# Side-chain replacements in a minibinder against a CTLH domain-containing protein

The target is a CTLH domain-containing protein from Mucoraceae.

Target sequence, possibly a single domain: MQSESQWALLDARKSLINAIEQGDIVLAFDLIKKHFPILAAQDLIPNGIPPPNNRLEVAELQDVLFQLKCQRFVEIIRTSSSTIEAIRYAQTHLKPINSRSKEQVKEVTALIAYADPRQSQSSHLLGQDRREQLAERVDRVLLGMSMLK

Starting binder sequence: MSEEEKKRIRKLQRELKAIVRFFAGLQNEDEEDKKARRKALRLISNNDDADELFAILKSYMLGIIEKHSQ

The predicted pose of the binder on its target:
């Protein structure tokens, strides 16, 4: 009987979605590392080694994780009084792995250039709907992973 | 200027030059862009005022963003 294990995963999934919707991306990554190791492992695939199995599914998982990293940057911009904190985060964590991630990094780092990020071309990234769209995307990925066992 | 302040400014200069290079690596630079990058790096190296250093960075980034947002 796996009902207690499935309840624990449903609780972890709910906590993860809530964390993303509240902008607590640090907690979101902690929950992923603790409860969804297959997803967490996609962040560690070395450059230059092709992903195993279905490349489209792996690429989607990697893109979701990278989107979470980009959301963390946006939350640093939203909450930090210091531009340098956001700069340091980007240099450490926002290294593009493909052309899509490169465009994502361009979009979020543009927020650095403005005294008021709400006046930037990227101001739409500051909205609650972006947090909710990302949470929905993560939720779909986790559901797909569970069904495809 | 105190030695501590000089250290802070040198560290800031290094960090801002690193972000200029990072941001440049996101672009498909033409020759005009490379010239802008080199100018920004020179201005950062030759300025010891923190507010001006951030202004140099932001001016460089805005120039690139506006050019490539078409």
């Amino acid at each position: 009987m796996q009902s207690e294990s499935q309840w624990a995963l449903l609780d972890a999934r709910k906590s993860l979605i809530n964390a993303i919707e509240q902008g607590d991306i640090v907690l979101a990554f902690d929950l992923i590392k603790k409860h969804f190791p297959i997803l967490a492992a996609q962040d560690l695939i070395p450059n230059g080694i092709p992903p195993p199995n279905n490349r489209l599914e792996v690429a989607e998982l990697q893109d979701v994780l990278f989107q979470l990293k980009c959301q963390r940057f946006v939350e640093i911009i939203r909450t930090s009084s210091s531009t340098i904190e956001a700069i340091r985060y980007a240099q450490t964590h926002l290294k593009p792995i493909n052309s899509r991630s490169k465009e994502q990094v361009k979009e979020v780092t543009a927020l650095i250039a403005y005294a008021d990020p709400r006046q930037s071309q990227s101001s739409h990234l500051l909205g609650q709907d972006r947090r909710e769209q990302l949470a929905e995307r993560v939720d779909r990925v986790l559901l797909g992973m569970s069904m495809l066992k | 200027m105190s030695e501590e302040e000089k250290k802070r400014i040198r560290k800031l200069q290094r960090e801002l030059k690193a972000i200029v290079r990072f941001f440049a690596g996101l672009q498909n630079e033409d020759e005009e862009d490379k010239k802008a990058r080199r100018k920004a790096l020179r201005l950062i190296s030759n300025n010891d005022d923190a507010d001006e250093l951030f202004a140099i960075l932001k001016s460089y980034m805005l120039g690139i963003i506006e050019k490539h947002s078409q």

All structures and binding changes described here are computed predictions, not laboratory measurements.

## Step 1: Ala18Ser + Lys58Arg

With Ala18Ser + Lys58Arg, predicted binding improves relative to the starting design. In the binder's first helix, Ser18 keeps alanine's backbone hydrogen bond to target Gln91 and adds one through its hydroxyl. In the third helix, Lys58 rests on target Ala113, whereas arginine also reaches Ala115 and hydrogen-bonds to Thr83 and the backbone of Ile112. Its broad guanidinium group can pack and donate hydrogen bonds at once. Either replacement could supply the gain, and both pass into the current lead.

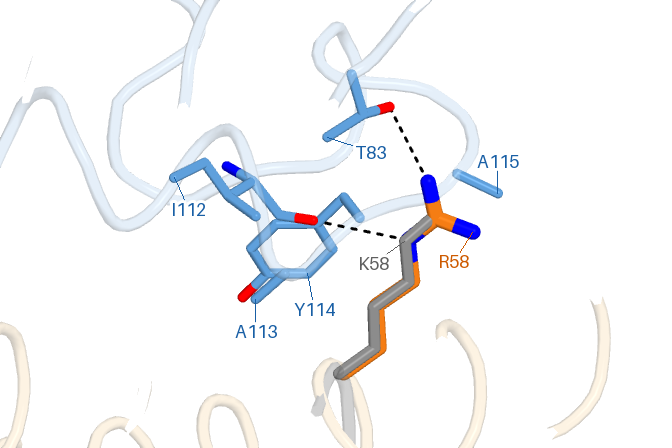
Lys58Arg, with the old side chain in gray, the new one in orange, and target Thr83, Ile112, Ala113, Tyr114 and Ala115 in blue. These views use one predicted model apiece and draw its polar contacts as dashes; only those that persist from model to model count as bonds in the text.

## Step 2: Phe54Ile + Arg58Lys

When it carries Phe54Ile + Arg58Lys, the binder is expected to underperform the current lead. Binder position 54, in the third helix, trades contact with target Thr83 for Ile84. The restored lysine hydrogen-bonds to target Thr83 but gives up Ala115 and the Ile112 backbone, and binder Met61 loses touch with target Ala113. Thinner coverage of this stretch may explain the decline. Neither replacement is kept.

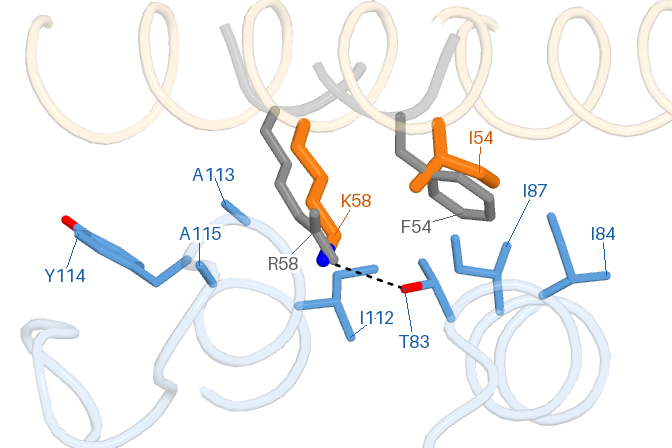
Arg58Lys and Phe54Ile beside target Thr83, Ile84, Ile87 and Ile112 through Ala115.

## Step 3: Phe23Val + Leu57Ile

On trying Phe23Val + Leu57Ile, modelled binding drops sharply. Binder Phe23 only grazes target Thr109, as binder Leu57 does target Ile87 and Ile112. Neither successor holds a steady contact, and a new hydrogen bond from binder Ser69 to target Gln121 does not compensate. Such faint lost contacts hardly explain the drop, though these β-branched replacements may disturb the binder's own helices. The pair is discarded.

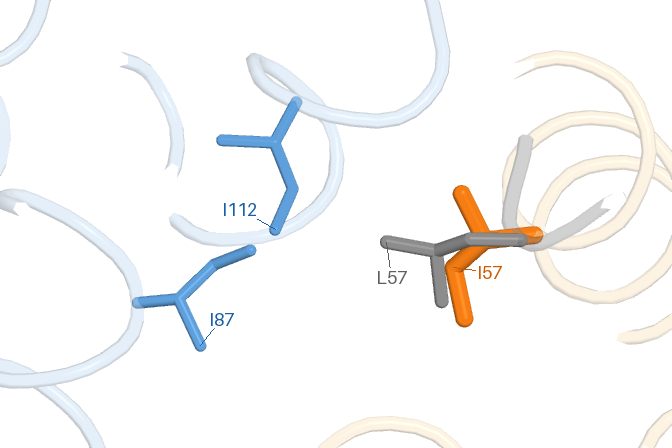
Leu57Ile with target Ile87 and Ile112.

## Step 4: Phe54Asn

Phe54Asn, compared with the current lead, is predicted to reduce affinity greatly. The binder's phenyl ring lies against target Thr83, while the smaller, polar asparagine finds no lasting partner. Losing that nonpolar cover may be costly in this design, although the contact alone is a thin explanation for so large an effect. Phenylalanine stays.

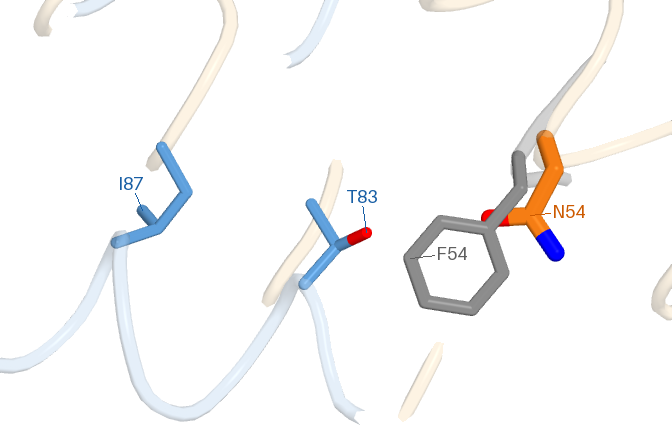
Phe54Asn near target Thr83 and Ile87.

## Step 5: Glu15Ile + Leu26Arg

For Glu15Ile + Leu26Arg, the prediction is much weaker binding than the current lead's. In the binder's first helix, Glu15 touches target Ile84 and forms a salt bridge with Arg88, while binder Leu26 nestles among target Pro96, Val105 and Lys106. The variant cannot be placed reliably on the target, so its contacts are unknown. Removing the salt bridge or bringing a positive charge near target Lys106 could each do harm. Both replacements are dropped.

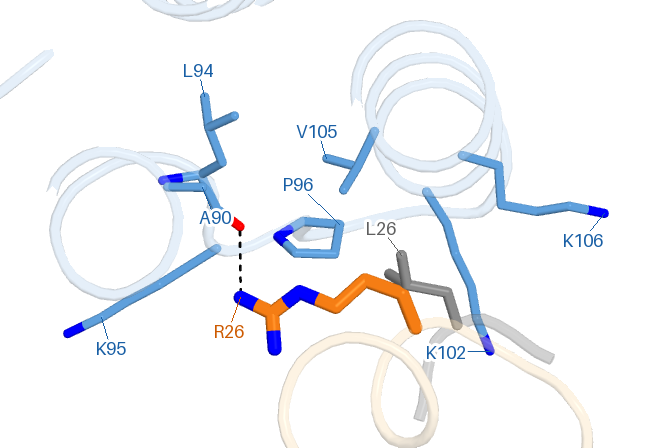
Leu26Arg amid target Leu94, Lys95, Pro96, Lys102, Val105 and Lys106.

## Step 6: Glu15Leu + Leu62Ile

With Glu15Leu + Leu62Ile included, the binder is expected to track the current lead closely. Binder Leu15 forfeits the salt bridge but lies against target Ile84, Ile87 and Arg88, so nonpolar packing may stand in for charge pairing. In the binder's third helix, Ile62 retains leucine's contacts with target Ala113 and Tyr114, and binder Arg58 now also meets that tyrosine. The lead is unchanged.

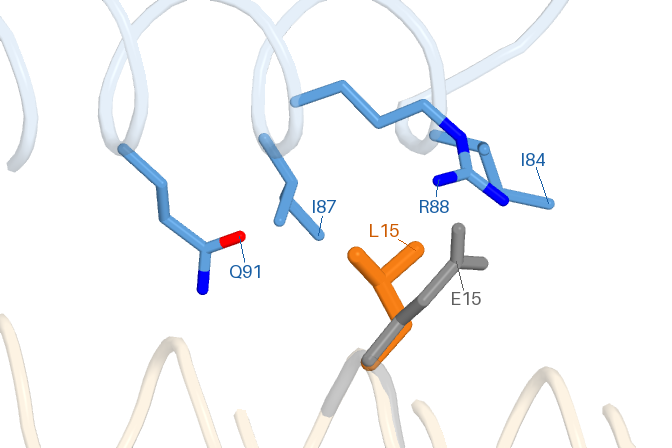
Glu15Leu facing target Ile84, Ile87, Arg88 and Gln91.

## Step 7: Leu26Gly + Leu57Ile

When Leu26Gly + Leu57Ile is tried, computed binding falls steeply. No dependable bound arrangement emerges. Glycine removes the side chain that sits against target Pro96, Val105 and Lys106, and it tends to loosen helices. That is a plausible cause, but Leu57Ile, at a position that only brushes the target, also features in the large loss of step 3. Neither is carried forward.

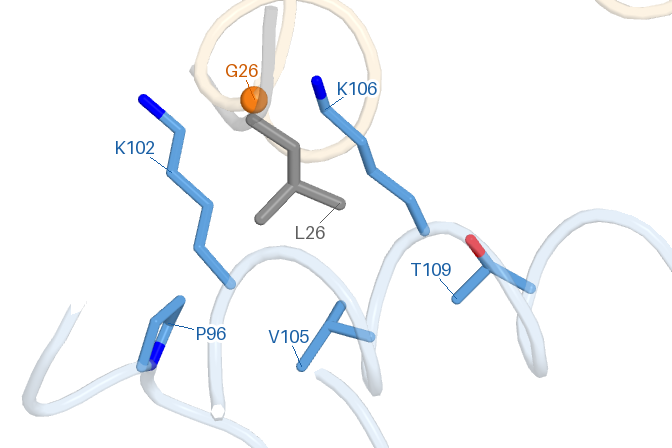
Leu26Gly with target Pro96, Lys102, Val105, Lys106 and Thr109.

## Step 8: Leu62Met + Ser69Thr

Leu62Met + Ser69Thr is predicted to lower affinity compared with the current lead. Binder Met62 keeps target Tyr114 but loses Ala113. Near the binder's C-terminus, Thr69 settles against target Gln121, which serine only skims. The added contact may be worth less than leucine's fit, though the two effects are not separated. The lead stands.

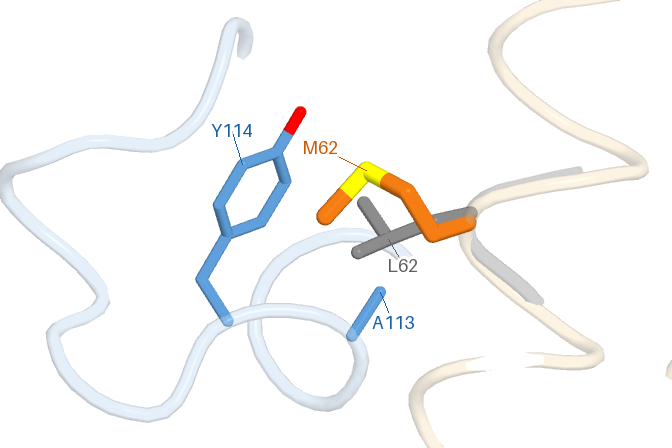
Leu62Met next to target Ala113 and Tyr114.

## Step 9: Leu62Phe

With Leu62Phe, predicted binding is greatly weakened relative to the current lead. Like methionine, phenylalanine touches target Tyr114 without retaining leucine's contact with Ala113. Here the replacement acts alone, which suggests that hydrophobicity is not enough and that a large, flat ring fits this spot poorly. Leucine is retained.

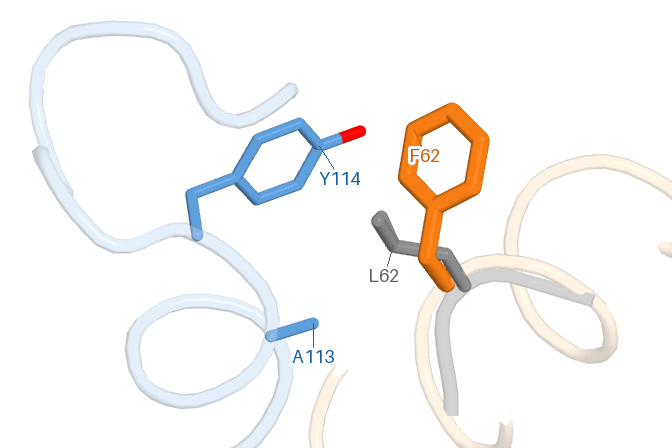
Leu62Phe beside target Ala113 and Tyr114.

## Step 10: Arg58Met

Carrying Arg58Met, the binder is expected to fall far short of the current lead. The lead's arginine hydrogen-bonds to target Thr83 and the Ile112 backbone while lying across Ala113 and Ala115. Methionine is also long and flexible, but it lacks the charge and hydrogen-bond donors. The guanidinium group therefore seems important, although the variant yields no trustworthy complex to inspect. Arginine stays.

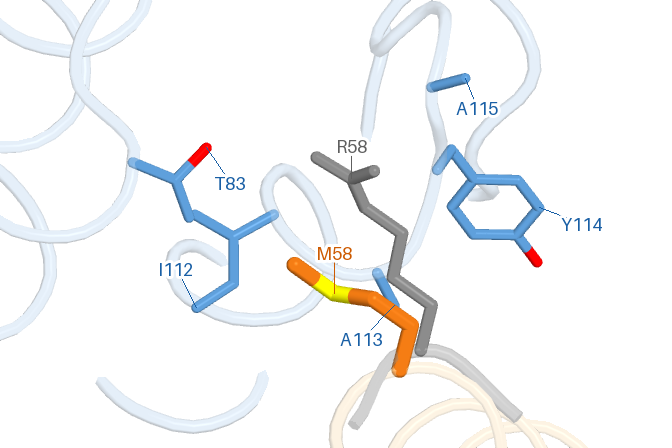
Arg58Met with target Thr83 and Ile112 through Ala115.

## Step 11: Gly25Val + Leu62Ile

Trying Gly25Val + Leu62Ile sends modelled binding far below the current lead's. Valine, like glycine at this position in the binder's first helix, scarcely reaches target Lys102. Binder Ile62 keeps target Ala113 and Tyr114, and binder Arg58 gains the tyrosine, just as in the neutral step 6. Suspicion thus leans toward Gly25Val, but the contacts do not explain the loss. Both replacements are set aside.

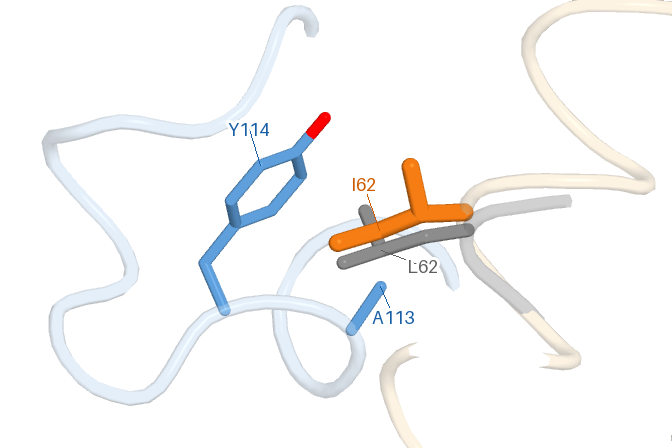
Leu62Ile alongside target Ala113 and Tyr114.

## Step 12: Leu12Met + Leu62Val

Compared with the current lead, Leu12Met + Leu62Val is predicted to reduce affinity. Leu12, in the binder's first helix, leans on target Ile84, whereas methionine makes no persistent contact. Binder Val62 preserves the packing against target Ala113 and Tyr114. The visible loss is at position 12, a possible cause that this pair does not isolate. The lead remains as it is.

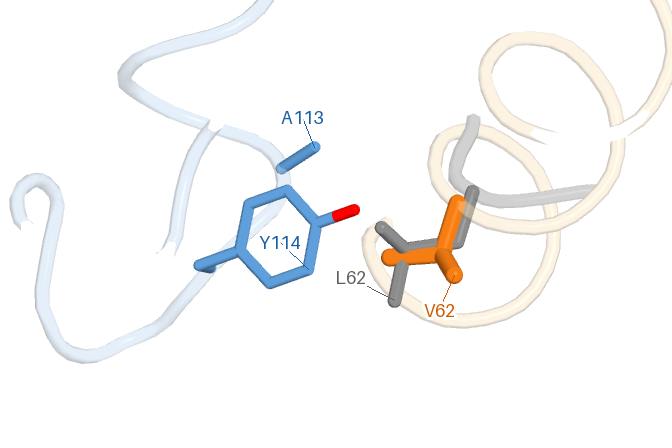
Leu62Val with target Ala113 and Tyr114.

## Step 13: Gln27Tyr + Gly63Ser

For Gln27Tyr + Gly63Ser, the prediction is stronger binding than the current lead's. Gln27, in a binder loop, only brushes target Lys102 and Lys106. Tyrosine rests against the latter, as aromatic rings often do along a lysine's hydrocarbon stem. Binder position 63 has no steady target contact before or after, but serine may firm up the third helix.

Elsewhere, binder Phe23 gains packing against target Thr109, and binder Arg58 against target Tyr114. The backbone hydrogen bonds linking binder Ser18 to target Gln91 and binder Arg58 to target Ile112 disappear. Credit cannot be divided, and both replacements join the lead.

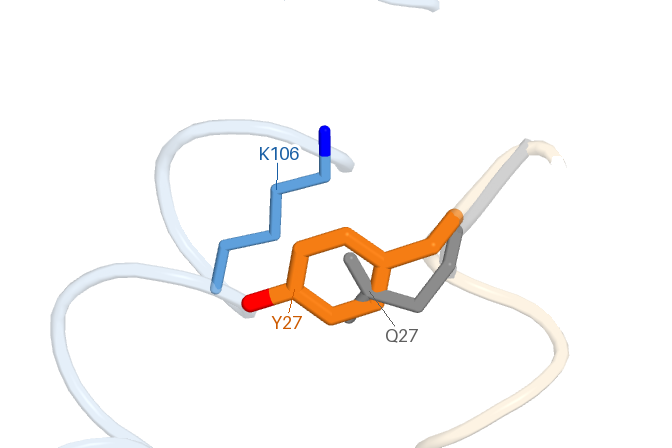
Gln27Tyr beside target Lys106.

## Step 14: Leu62Val

With Leu62Val alone included, the binder is expected to roughly match the current lead. In this lead, binder Leu62 contacts only target Tyr114, while valine also meets Ala113. Binder Arg58 regains hydrogen bonds to target Thr83 and the Ile112 backbone, yet these additions bring no clear benefit, and leucine is kept. Valine's neutrality points to Leu12Met as the liability in step 12, although the background has since changed.

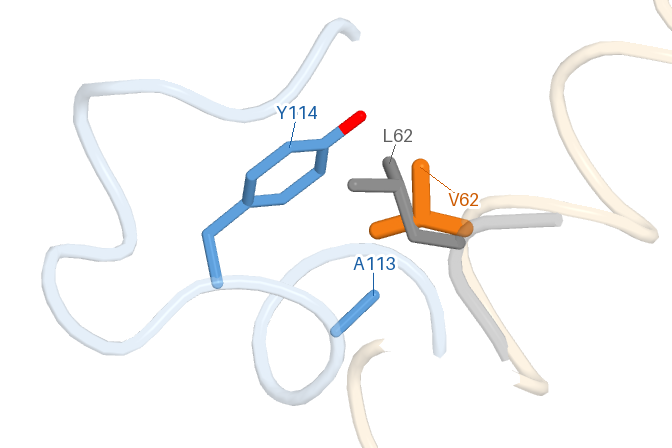
Leu62Val near target Ala113 and Tyr114.

## Step 15: Ile19Phe

When Ile19Phe is tried, computed binding rises above the current lead's. Ile19, in the binder's first helix, contacts target Ile87 and Gln91. Phenylalanine keeps these and extends to target Thr109 and Ile112, bridging two helical segments. The larger ring probably fills space that isoleucine leaves open. This gain belongs to a single replacement, which enters the lead.

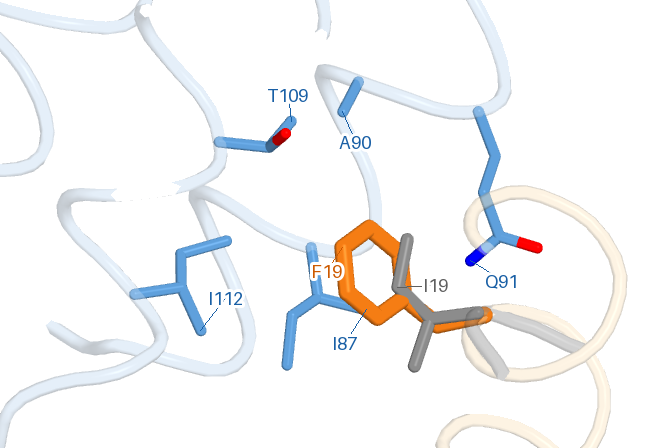
Ile19Phe among target Ile87, Ala90, Gln91, Thr109 and Ile112.

## Step 16: Phe22Trp + Phe54Lys

Phe22Trp + Phe54Lys is predicted to leave affinity close to that of the current lead. Phe22, in the binder's first helix, sits among target Ala90, Gln91, Leu94, Lys95 and Val105, and tryptophan exchanges the Lys95 contact for Thr109. Binder Lys54 hardly reaches target Thr83, where the phenyl ring rests. Given step 4, this tolerance is notable: tryptophan may compensate, lysine's long stem may serve better than asparagine, or the newer lead may depend less on position 54. Neither replacement is adopted.

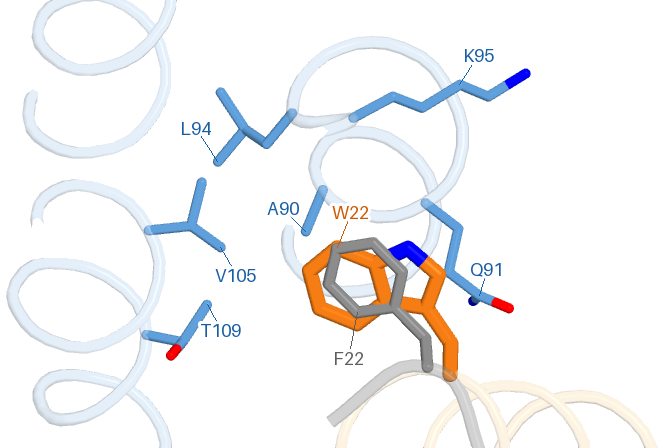
Phe22Trp with target Ala90, Gln91, Leu94, Lys95, Val105 and Thr109.

## Step 17: Leu12Lys + Phe19Leu

With Leu12Lys + Phe19Leu, predicted binding weakens relative to the current lead. Binder Leu19 holds target Ile87 and Ile112 but lets go of Gln91 and Thr109. Binder Lys12 retains only a trace of leucine's contact with target Ile84, which binder Phe54 now touches. Both replacements thin the packing at their own positions, so both may contribute. Neither is kept.

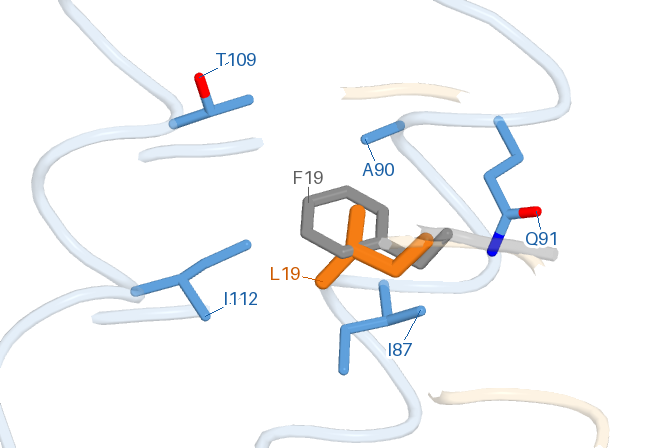
Phe19Leu facing target Ile87, Ala90, Gln91, Thr109 and Ile112.

## Step 18: Phe19Ser + Arg58Trp

As long as it carries Phe19Ser + Arg58Trp, the binder is expected to trail the current lead by a wide margin. Binder Ser19 offers a hydrogen bond to target Gln91 in place of the ring's broad packing. Binder Trp58 lies on target Thr83 and Ile112 instead of Ala113, Tyr114 and Ala115.

The whole binder shifts. Its Leu12 and Glu15 leave target Ile84, while its Gly25, Phe54 and Met61 pick up target Lys102, Ile84 and Ile87, respectively. The new contacts apparently cannot repay the losses, and the pair is rejected.

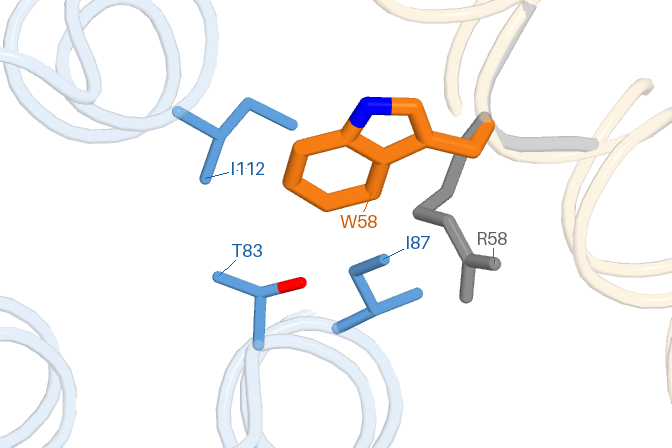
Arg58Trp near target Thr83, Ile87 and Ile112, with the old binder laid onto the new pose.

## Ala18Ser + Ile19Phe + Gln27Tyr + Lys58Arg + Gly63Ser

The best design overall combines the replacements from steps 1, 13 and 15. It is predicted to bind far better than the starting design, and its interface is modelled with confidence.

Final binder sequence: MSEEEKKRIRKLQRELKSFVRFFAGLYNEDEEDKKARRKALRLISNNDDADELFAILRSYMLSIIEKHSQ

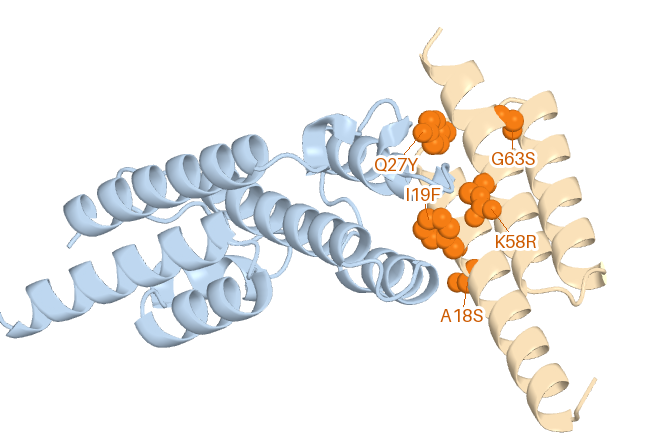
The whole final complex, with the target in pale blue, the binder in pale orange, and side chains that differ from the start as orange spheres.

## What this target wants from a binder

Along the binder's first helix, the predictions favor large nonpolar side chains. The clearest case is phenylalanine at 19, spanning target Ile87, Gln91, Thr109 and Ile112. An aromatic ring at binder position 22 and leucine at 26 cover the surface around target Val105, and leucine at 12 covers target Ile84. Binder position 15 appears to accept either glutamate, paired with target Arg88, or leucine. Binder Ser18, at target Gln91, and binder Tyr27, at target Lys106, are favored too, though each is tested only as part of a pair.

In the binder's third helix, the predictions favor arginine at 58, lying across target Ala113 through Ala115, even though its hydrogen bonds come and go. Binder position 62 suits a branched aliphatic residue, and phenylalanine is the best-supported choice at 54. Binder Met61 and Ile65, never varied, add packing around target Ala110, Ile112 and Ala113.

The predictions argue most directly against Phe54Asn, Arg58Met and Leu62Phe. Paired replacements also caution against shrinking binder position 19, giving up leucine at 12 or 26, and placing β-branched residues at 23, 25 or 57, where large predicted losses occur despite little direct contact with the target.